# Side-chain swaps in an antibody Fv against a BamD-like protein

The starting design was an antibody Fv modelled against the outer membrane lipoprotein BamD-like domain-containing protein of a Bacteroidota bacterium. Nothing was measured: all structures and effects on binding are a model's predictions.

Target: MKMKKYFNLLTALLIIGFVSCNNQKSDKNSEISKIKELETQIYNESTNSINKKAVTDLLDAYSNFVKNFANDSLAPEYLFKAGEIAMNTHMGTQSVFYFNKLQNNYPTYKKIPYCIFLQAFVYDSQLKKYDKAKEYYNLFITKYPNNELVKDAKASIKNLGKSLDEIIKEFENKKGDKK

Starting design: VH: QVQLVQSGAEVKKPGASVKVSCKASGYYSFLTLYSWVRQAPGQGLEWMGVINGFGKTNYAQKLQGRVTMTTDTSTSTAYMELRSLRSDDTAVYYCARRVLLSVPVWGQGTTVTVSS VL: DIQMTQSPSSLSASVGDRVTITCRASEDISNELSWYQQKPGKAPKLLIYAASSLETGVPSRFSGSGSGTDFTLTISSLQPEDFATYYCQQTYKGSTFGQGTKLEIK

Co-folded model of the target and the binder:
């Protein structure tokens, strides 16, 4: 009686585990396939145009994957892609949201240096939040002093809050008319 | 800052093929677009086509059927292959890279000479 | 394919001159027009995008105007470093370059 009861419970647990594992793997592959299809739709090479609906759908698909499969190695990749798409489609607030989540939740991800630099860039160029931009540029310089973008970060700090016209004027004055 | 380095000069006979490479420094972005532009000696710029990070292409009508553009994301390298070469394919071949609508960065150019 | 016609094909001018180069598209391309500068042996350099937007680091003496089919690049006071060949490029449907305008010192 005792042995049969324990054996039936153990068998039921194995079946549940097997079904759960197959369903999770199947759901993950379905989400990856949806993402790949949407990625091909965001840009039209014939008209050089952005498909805004495909962008929205793709960002949602990335967020759903990260929610459902946070431990998968694609999760930090998809957060980085989401940050990039948002940045390059003028959605600066969403971009820093995705990059900040990536930085906090996946601190060993290989592109974290670029994640920090790009947050500074978006705060600077799109959001005009210059105190935040300076904070992130300085963090980048301190943590990655040998990175190829350090010169760009230092130059960006010097130009924070300056209009394009002011930067051009300073550049022209330096080039030119005075000796 | 992304830098582009193209493969070296090539001399080819009519009827052969050429494959020019374009390697980008820095991290790879799947939003990357590579354009290829050529310039015959003493002539203007001629757009050849574009490829995106997923391998989708748009070629100039004049070159349709003779050109193949590919990418290798593991090496951050774009390739342009031109087949059935003719003497009027003699040119400097440029790659240009951008991320969606950003400003393109240009490679140094690759001279391809087609002669008998 | 959209044809892009530049005028003039070549131009001689002196330092300090105001220079105008035109580009006409065979069909309406909205504002999807760029201007490039090229010096011998060098890759092209972007000057103007979206018909009138000045690229970062380009001197303010360069300006662009136009939309639809007719576009203009203006250099308000020509400098010695401005002697080069200039190209327009449409990006509305695929891409096409104009034939170029060679700007030479007089």
């Amino acid at each position: 009686m005792k042995m049969k009861k324990y054996f039936n419970l153990l068998t039921a647990l194995l079946i549940i585990g097997f079904v759960s594992c197959n369903n999770q793997k199947s759901d993950k592959n379905s989400e990856i396939s949806k993402i790949k299809e949407l990625e091909t739709q965001i840009y039209n090479e014939s008209t050089n145009s952005i498909n805004k609906k495909a962008v929205t759908d793709l960002l949602d698909a990335y967020s759903n994957f990260v929610k459902n499969f946070a431990n998968d190695s694609l999760a930090p990749e998809y957060l980085f892609k989401a940050g990039e798409i948002a940045m390059n489609t003028h959605m600066g607030t969403q971009s820093v949201f995705y990059f900040n989540k990536l930085q906090n939740n996946y601190p060993t991800y290989k592109k974290i240096p670029y994640c920090i630099f790009l947050q500074a860039f978006v705060y600077d160029s799109q959001l005009k939040k210059y105190d935040k931009a300076k904070e992130y540029y300085n963090l980048f310089i301190t943590k990655y002093p040998n990175n190829e973008l350090v010169k760009d970060a230092k130059a960006s700090i010097k130009n924070l809050g300056k209009s394009l016209d002011e930067i051009i004027k300073e550049f022209e004055n330096k080039k030119g008319d005075k000796k | 800052q992304v830098q582009l380095v193209q493969s070296g000069a090539e001399v080819k006979k009519p009827g052969a093929s050429v494959k020019v490479s374009c390697k980008a420094s820095g991290y790879y972005s799947f939003l990357t677009l590579y354009s290829w532009v050529r310039q015959a000696p003493g002539q203007g710029l001629e757009w050849m086509g574009v490829i995106n990070g997923f391998g989708k292409t748009n070629y100039a009508q004049k070159l349709q059927g003779r050109v193949t553009m590919t990418t290798d994301t593991s090496t951050s390298t774009a390739y342009m292959e031109l087949r059935s070469l003719r003497s009027d394919d003699t040119a400097v071949y440029y790659c240009a890279r951008r991320v969606l609508l950003s400003v393109p960065v240009w490679g140094q150019g690759t001279t391809v000479t087609v002669s008998s | 394919d959209i044809q892009m016609t530049q005028s003039p094909s070549s131009l001689s001018a002196s330092v300090g001159d105001r220079v105008t180069i035109t580009c006409r598209a065979s069909e309406d391309i909205s504002n999807e027009l760029s201007w490039y500068q090229q010096k011998p042996g060098k890759a092209p350099k972007l000057l103007i995008y979206a018909a009138s937007s000045l690229e970062t680091g380009v001197p303010s003496r360069f300006s662009g105007s136009g939309s639809g089919t007719d576009f203009t690049l203006t250099i308000s006071s020509l400098q010695p470093e401005d002697f080069a060949t200039y190209y327009c490029q449409q990006t509305y449907k695929g891409s096409t370059f104009g034939q170029g305008t060679k700007l030479e010192i007089k």

Numbering is sequential along each chain, rather than by antibody convention. Heavy-chain CDR-H1 lay across the target's helices around Lys81, Glu84 and Ile85, while CDR-H2 met target Glu39, Thr40 and Glu45. CDR-H3 reached target Tyr43, Ile50 and Asn88, and light-chain CDR-L3 hydrogen-bonded to the target loop at Ser46 and Asn48. Each round was built on the baseline, the best design up to that point.

## Round 1: Heavy-chain Tyr27Val and Leu100Lys

Tyr27 lay against target Phe80, Glu84 and Tyr114 and hydrogen-bonded to Glu84; Leu100 contacted target Tyr43, Ile50 and Asn88. Our calculations indicated that Tyr27Val with Leu100Lys strongly disfavored complex formation. No reliable pose emerged. Losing the phenol ring or putting charge into a largely nonpolar site could each have been responsible.

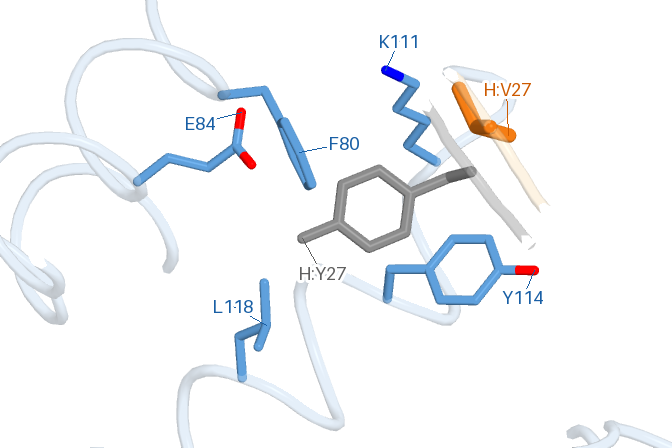
Heavy-chain Tyr27Val overlaid on the earlier pose near target Phe80, Glu84 and Tyr114, with the old side chain gray, the new one orange and target residues blue. Here and below, any dashes link polar atoms that lie close in one sampled model; some don't hold up in repeat predictions, and the text doesn't count them.

## Round 2: Heavy-chain Leu100Val

Leu100, beside target Tyr43, Ile50 and Asn88, was now swapped alone. The Leu100Val variant was predicted to bind far more weakly than the baseline. The model could not place it with confidence. Valine is also nonpolar but shorter and β-branched, so the site probably needed leucine's reach and shape.

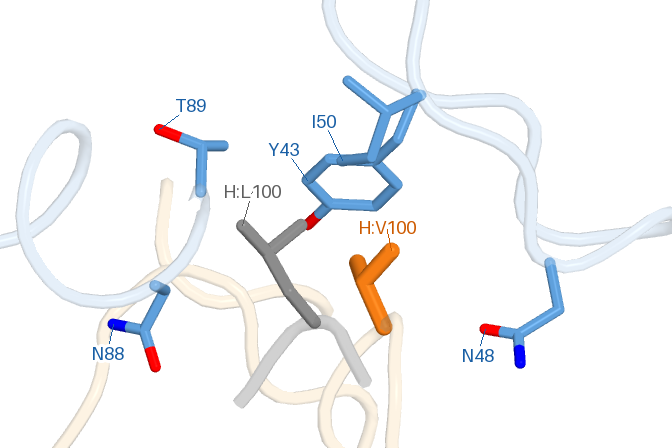
Heavy-chain Leu100Val with target Tyr43, Ile50 and Asn88.

## Round 3: Heavy-chain Tyr28Arg and light-chain Gly94Ser

Tyr28 grazed target Lys111, and the Gly94 backbone hydrogen-bonded to target Ser46 and Asn48. With Tyr28Arg and Gly94Ser, computed affinity decreased. The pose was uncertain. Arginine may have repelled Lys111, or serine may have strained a turn suited to glycine.

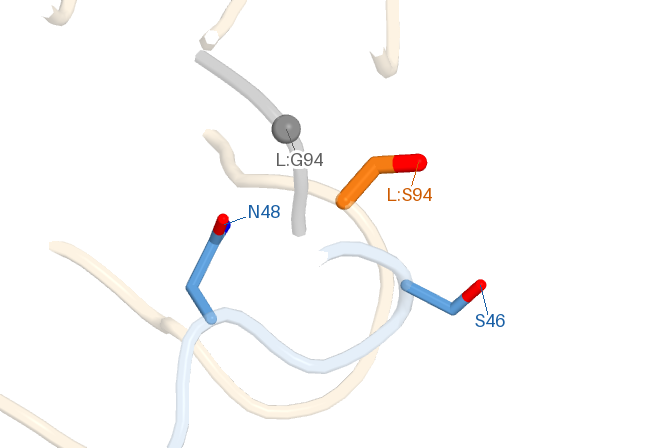
Light-chain Gly94Ser with target Ser46 and Asn48.

## Round 4: Light-chain Tyr92Glu

Tyr92 only brushed target Ser46 and Thr47. The modelled Tyr92Glu complex held about as tightly as the baseline, which was kept. Glu92 still skimmed Thr47, and some heavy-chain contacts were traded for others. The position seemed too peripheral for ring or charge to matter much.

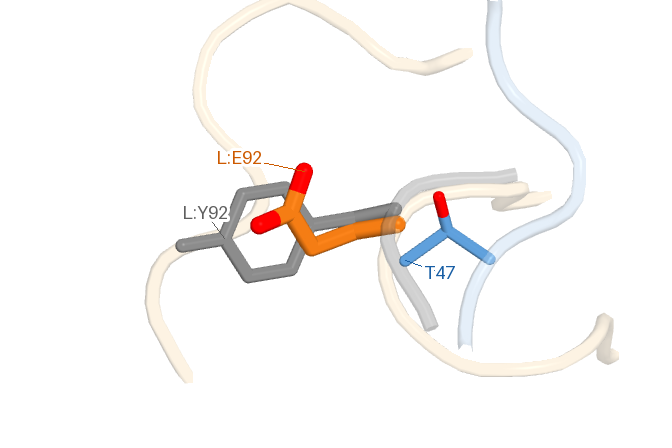
Light-chain Tyr92Glu near target Thr47, with the old binder overlaid on the new pose.

## Round 5: Heavy-chain Phe30Leu

Phe30 rested against target Glu39, Lys81 and Ile85. Our calculations indicated that Phe30Leu heavily disfavored the complex. No dependable pose remained. A flat ring can cover the aliphatic stems of charged residues, which leucine probably did less well.

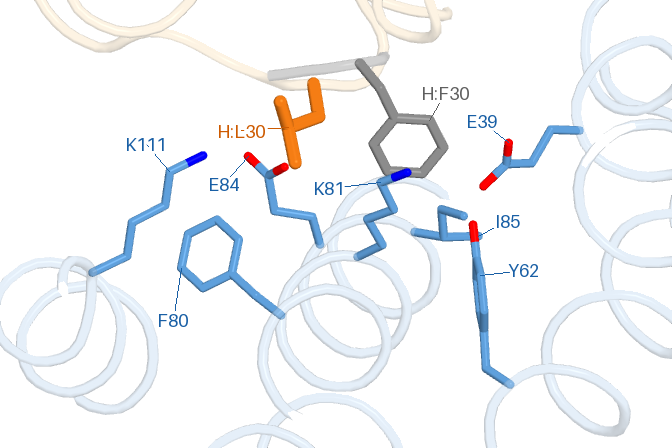
Heavy-chain Phe30Leu with target Glu39, Lys81 and Ile85.

## Round 6: Light-chain Glu55Asp

Glu55, in CDR-L2, had no persistent contact with the target. The Glu55Asp variant was predicted to bind more strongly and became the baseline. Asp55 also stayed clear of the target, but heavy-chain Arg98 gained a hydrogen bond to target Asn48. Any effect was presumably indirect; the contacts did not reveal how it arose.

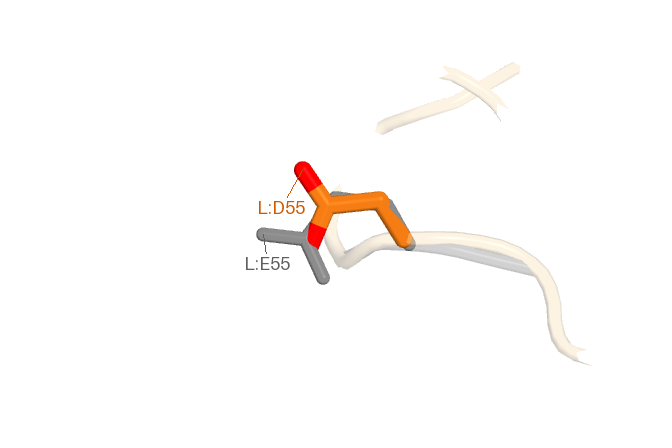
Light-chain Glu55Asp, with no target residue close enough to draw.

## Round 7: Heavy-chain Ser29Leu and Leu31Lys

Ser29 hydrogen-bonded to target Glu84, and Leu31 lay against target Glu84 and Ile85. With Ser29Leu and Leu31Lys, computed affinity fell sharply. No convincing pose was found. One swap removed a hydroxyl and the other brought charge toward Ile85; either could have been costly.

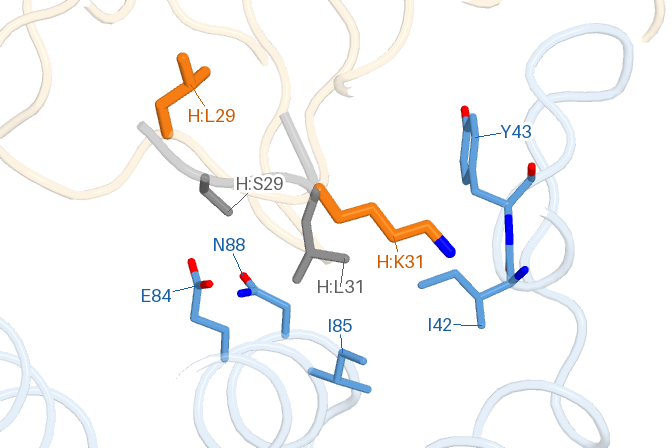
Heavy-chain Ser29Leu and Leu31Lys overlaid on the earlier pose near target Glu84 and Ile85.

## Round 8: Heavy-chain Phe30Val

In this baseline, Phe30 contacted target Lys81 and Ile85. The modelled Phe30Val complex held far less tightly. As with leucine, the pose was unresolved, suggesting that the site wanted a large aromatic surface beyond simple hydrophobicity.

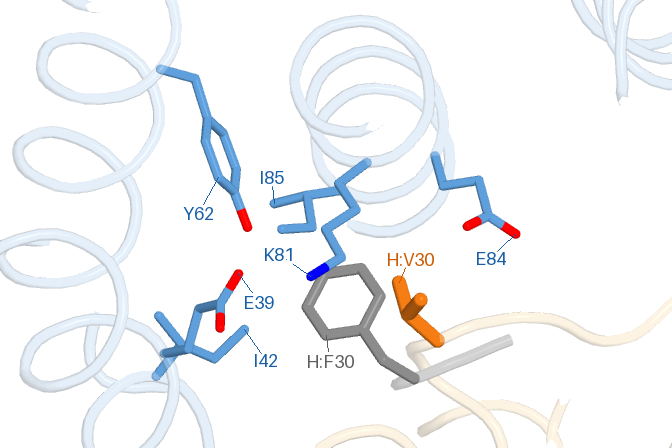
Heavy-chain Phe30Val with target Lys81 and Ile85.

## Round 9: Light-chain Thr56Ser

Thr56 leaned on target Leu164. Our calculations indicated that Thr56Ser was roughly neutral toward complex formation, and the baseline stayed. Without the methyl group the contact lapsed, so it had probably contributed little.

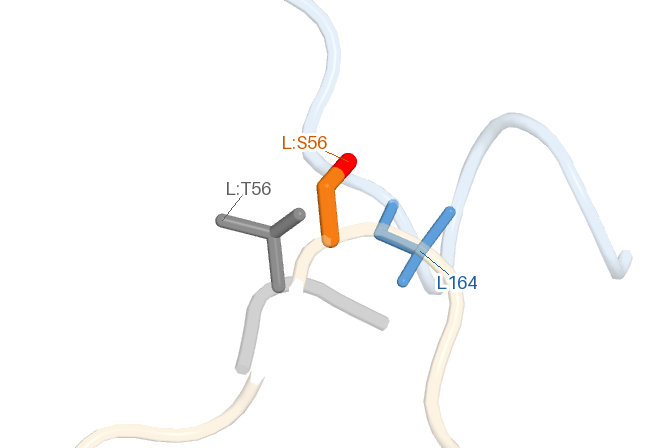
Light-chain Thr56Ser with target Leu164.

## Round 10: Heavy-chain Leu31Phe

Leu31 sat against target Glu84 and Ile85. The Leu31Phe variant was predicted to bind more strongly and was carried forward. The pose shifted: Phe31 contacted target Leu58, Lys81 and Ile85, and its backbone hydrogen-bonded to target Tyr43. Heavy-chain Leu100 gained target Ile42, while heavy-chain Arg98 lost its hydrogen bonds to target Tyr43 and Asn48. The ring probably filled a hydrophobic recess between the helices more completely.

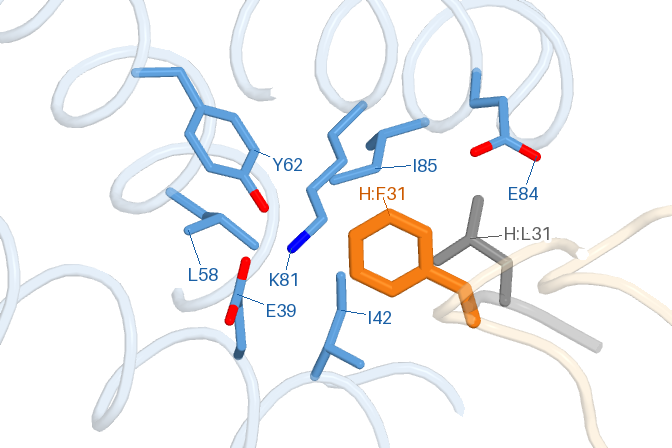
Heavy-chain Leu31Phe with target Ile42, Leu58, Lys81 and Ile85.

## Round 11: Heavy-chain Thr32Tyr

Thr32 made only glancing contact with target Tyr43. With Thr32Tyr, computed affinity dropped steeply. Tyr32 found no lasting partner on the target, heavy-chain Phe30 lost target Glu39, and heavy-chain Leu100 lost target Ile42. The bulky ring may have displaced neighboring side chains.

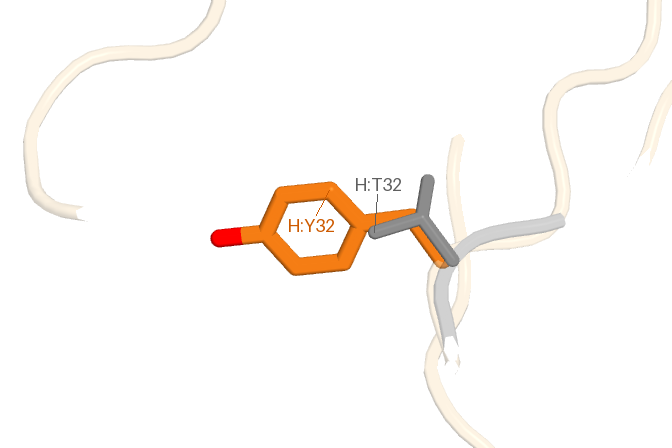
Heavy-chain Thr32Tyr, with no target residue close enough to draw.

## Round 12: Heavy-chain Val99Leu

Val99 nestled against target Asn88. The modelled Val99Leu complex held much less tightly. Leu99 lost that contact and the pose moved, breaking the bond between the heavy-chain Phe31 backbone and target Tyr43, although other contacts formed. Compact valine probably suited a space that leucine could not fit.

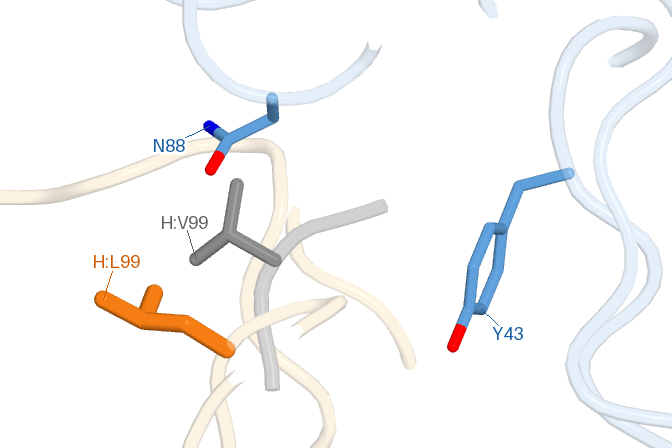
Heavy-chain Val99Leu with target Tyr43 and Asn88.

## Round 13: Light-chain Thr91Leu

Thr91 now only brushed target Asn48. Our calculations indicated that Thr91Leu disfavored complex formation. Leu91 did press against Asn48 and hydrogen-bond to it through the backbone, but heavy-chain Phe30 lost target Glu39 and heavy-chain Phe31 lost its bond to target Tyr43. The local gain apparently came at the expense of CDR-H1's fit.

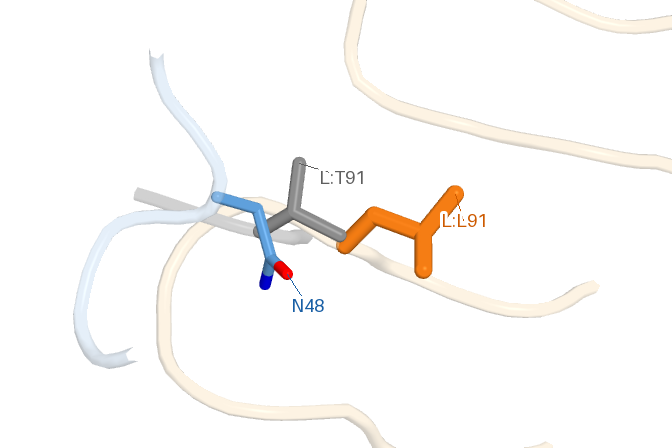
Light-chain Thr91Leu with target Asn48.

## Round 14: Heavy-chain Thr32Asn and Phe54Leu

Thr32 grazed target Tyr43, and Phe54 covered target Glu39 and Thr40. The variant with Thr32Asn and Phe54Leu was predicted to bind more strongly, and both swaps entered the baseline. Asn32 still just reached Tyr43, Leu54 kept only Thr40, and heavy-chain Phe31 picked up target Glu84. The contacts offered no clear explanation, and neither swap could be credited alone.

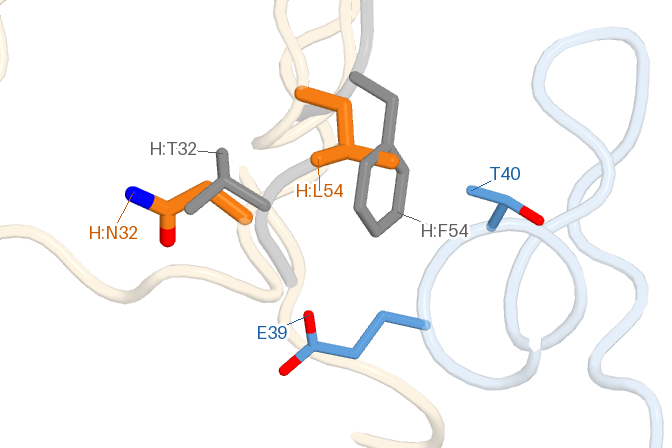
Heavy-chain Thr32Asn and Phe54Leu with target Glu39 and Thr40.

## Round 15: Heavy-chain Leu101His

Leu101 contacted target Ile50 and Thr89 and shared a backbone hydrogen bond with target Asn88. With Leu101His, computed affinity decreased greatly. No trustworthy pose was obtained. A polar imidazole was probably a poor partner for Ile50 and the methyl group of Thr89.

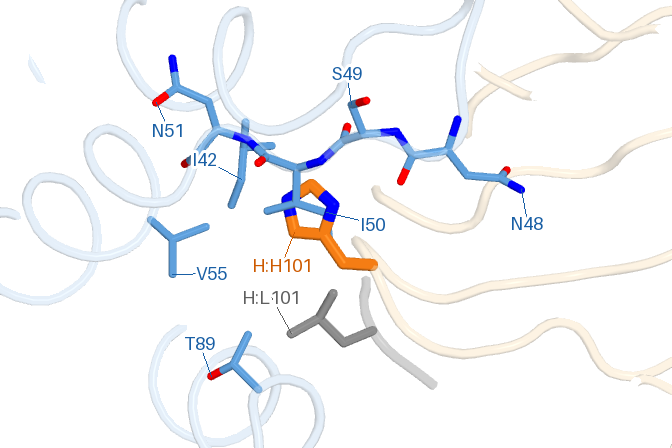
Heavy-chain Leu101His overlaid on the earlier pose near target Ile50 and Thr89.

## Round 16: Heavy-chain Leu54Pro

Leu54 rested on target Thr40. The modelled Leu54Pro complex held about as tightly as the baseline, so leucine stayed. Pro54 made no regular target contact, suggesting that this edge of the interface mattered little.

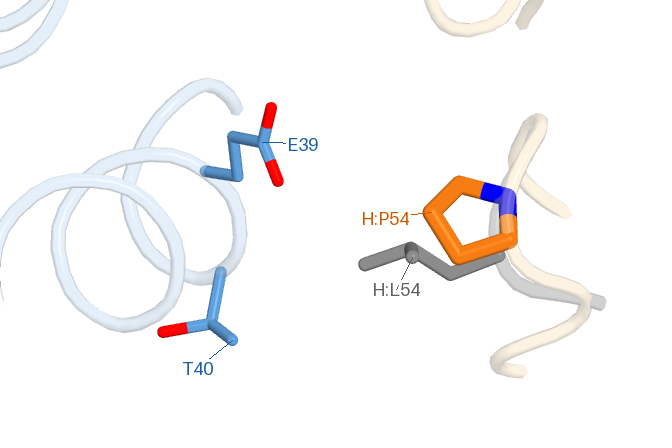
Heavy-chain Leu54Pro with target Glu39 and Thr40.

## Round 17: Heavy-chain Leu101Asp and Val103Ile

Leu101 lay against target Ile50 and Thr89 and bonded to the target's Asn88 backbone, whereas Val103 had no consistent target contact. Our calculations indicated that Leu101Asp with Val103Ile disfavored the complex. Asp101 merely skimmed target Ile50, Asn88 and His90, and Ile103 remained away from the target. Lost nonpolar packing at position 101 would fit the histidine result, though Val103Ile may have contributed.

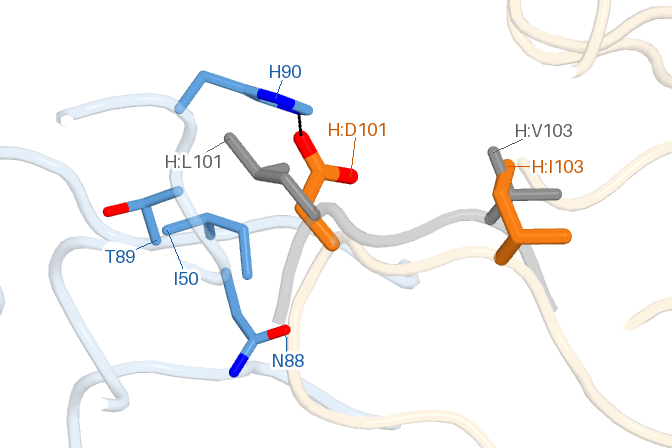
Heavy-chain Leu101Asp and Val103Ile with target Ile50, Asn88, Thr89 and His90.

## The final design

The best design came from round 14 and carried light-chain Glu55Asp with heavy-chain Leu31Phe, Thr32Asn and Phe54Leu. It was predicted to bind far better than the start, with a moderately confident interface dominated by the heavy chain.

Final design: VH: QVQLVQSGAEVKKPGASVKVSCKASGYYSFFNLYSWVRQAPGQGLEWMGVINGLGKTNYAQKLQGRVTMTTDTSTSTAYMELRSLRSDDTAVYYCARRVLLSVPVWGQGTTVTVSS VL: DIQMTQSPSSLSASVGDRVTITCRASEDISNELSWYQQKPGKAPKLLIYAASSLDTGVPSRFSGSGSGTDFTLTISSLQPEDFATYYCQQTYKGSTFGQGTKLEIK

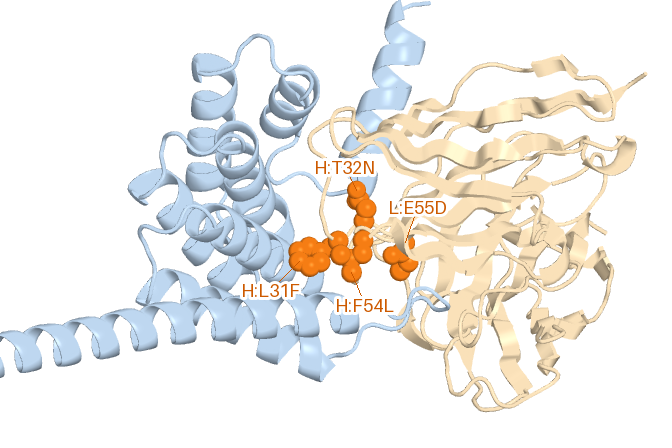
The final complex, with the target pale blue, the binder pale orange and side chains that differ from the start as orange spheres.

## What this target wants from a binder

The predictions favored aromatic rings at heavy-chain positions 30 and 31, with Phe30 over target Glu39 and Lys81, and Phe31 against target Ile42, Lys81, Glu84 and Ile85. Heavy-chain Tyr27 and Ser29 supplied hydrogen bonds to target Glu84, although neither was swapped alone. In heavy-chain CDR-H3, the model preferred compact Val99 beside target Asn88, then Leu100 and Leu101 over the patch formed by target Ile50, Ile85, Asn88 and Thr89.

Heavy-chain position 54 and light-chain positions 56 and 92 tolerated the swaps tried, and aspartate was favored at light-chain 55 without touching the target. The predictions argued against smaller aliphatic residues at heavy-chain 30, a shorter side chain at heavy-chain 100, polar groups at heavy-chain 101, and added bulk at heavy-chain 32 or 99 or light-chain 91.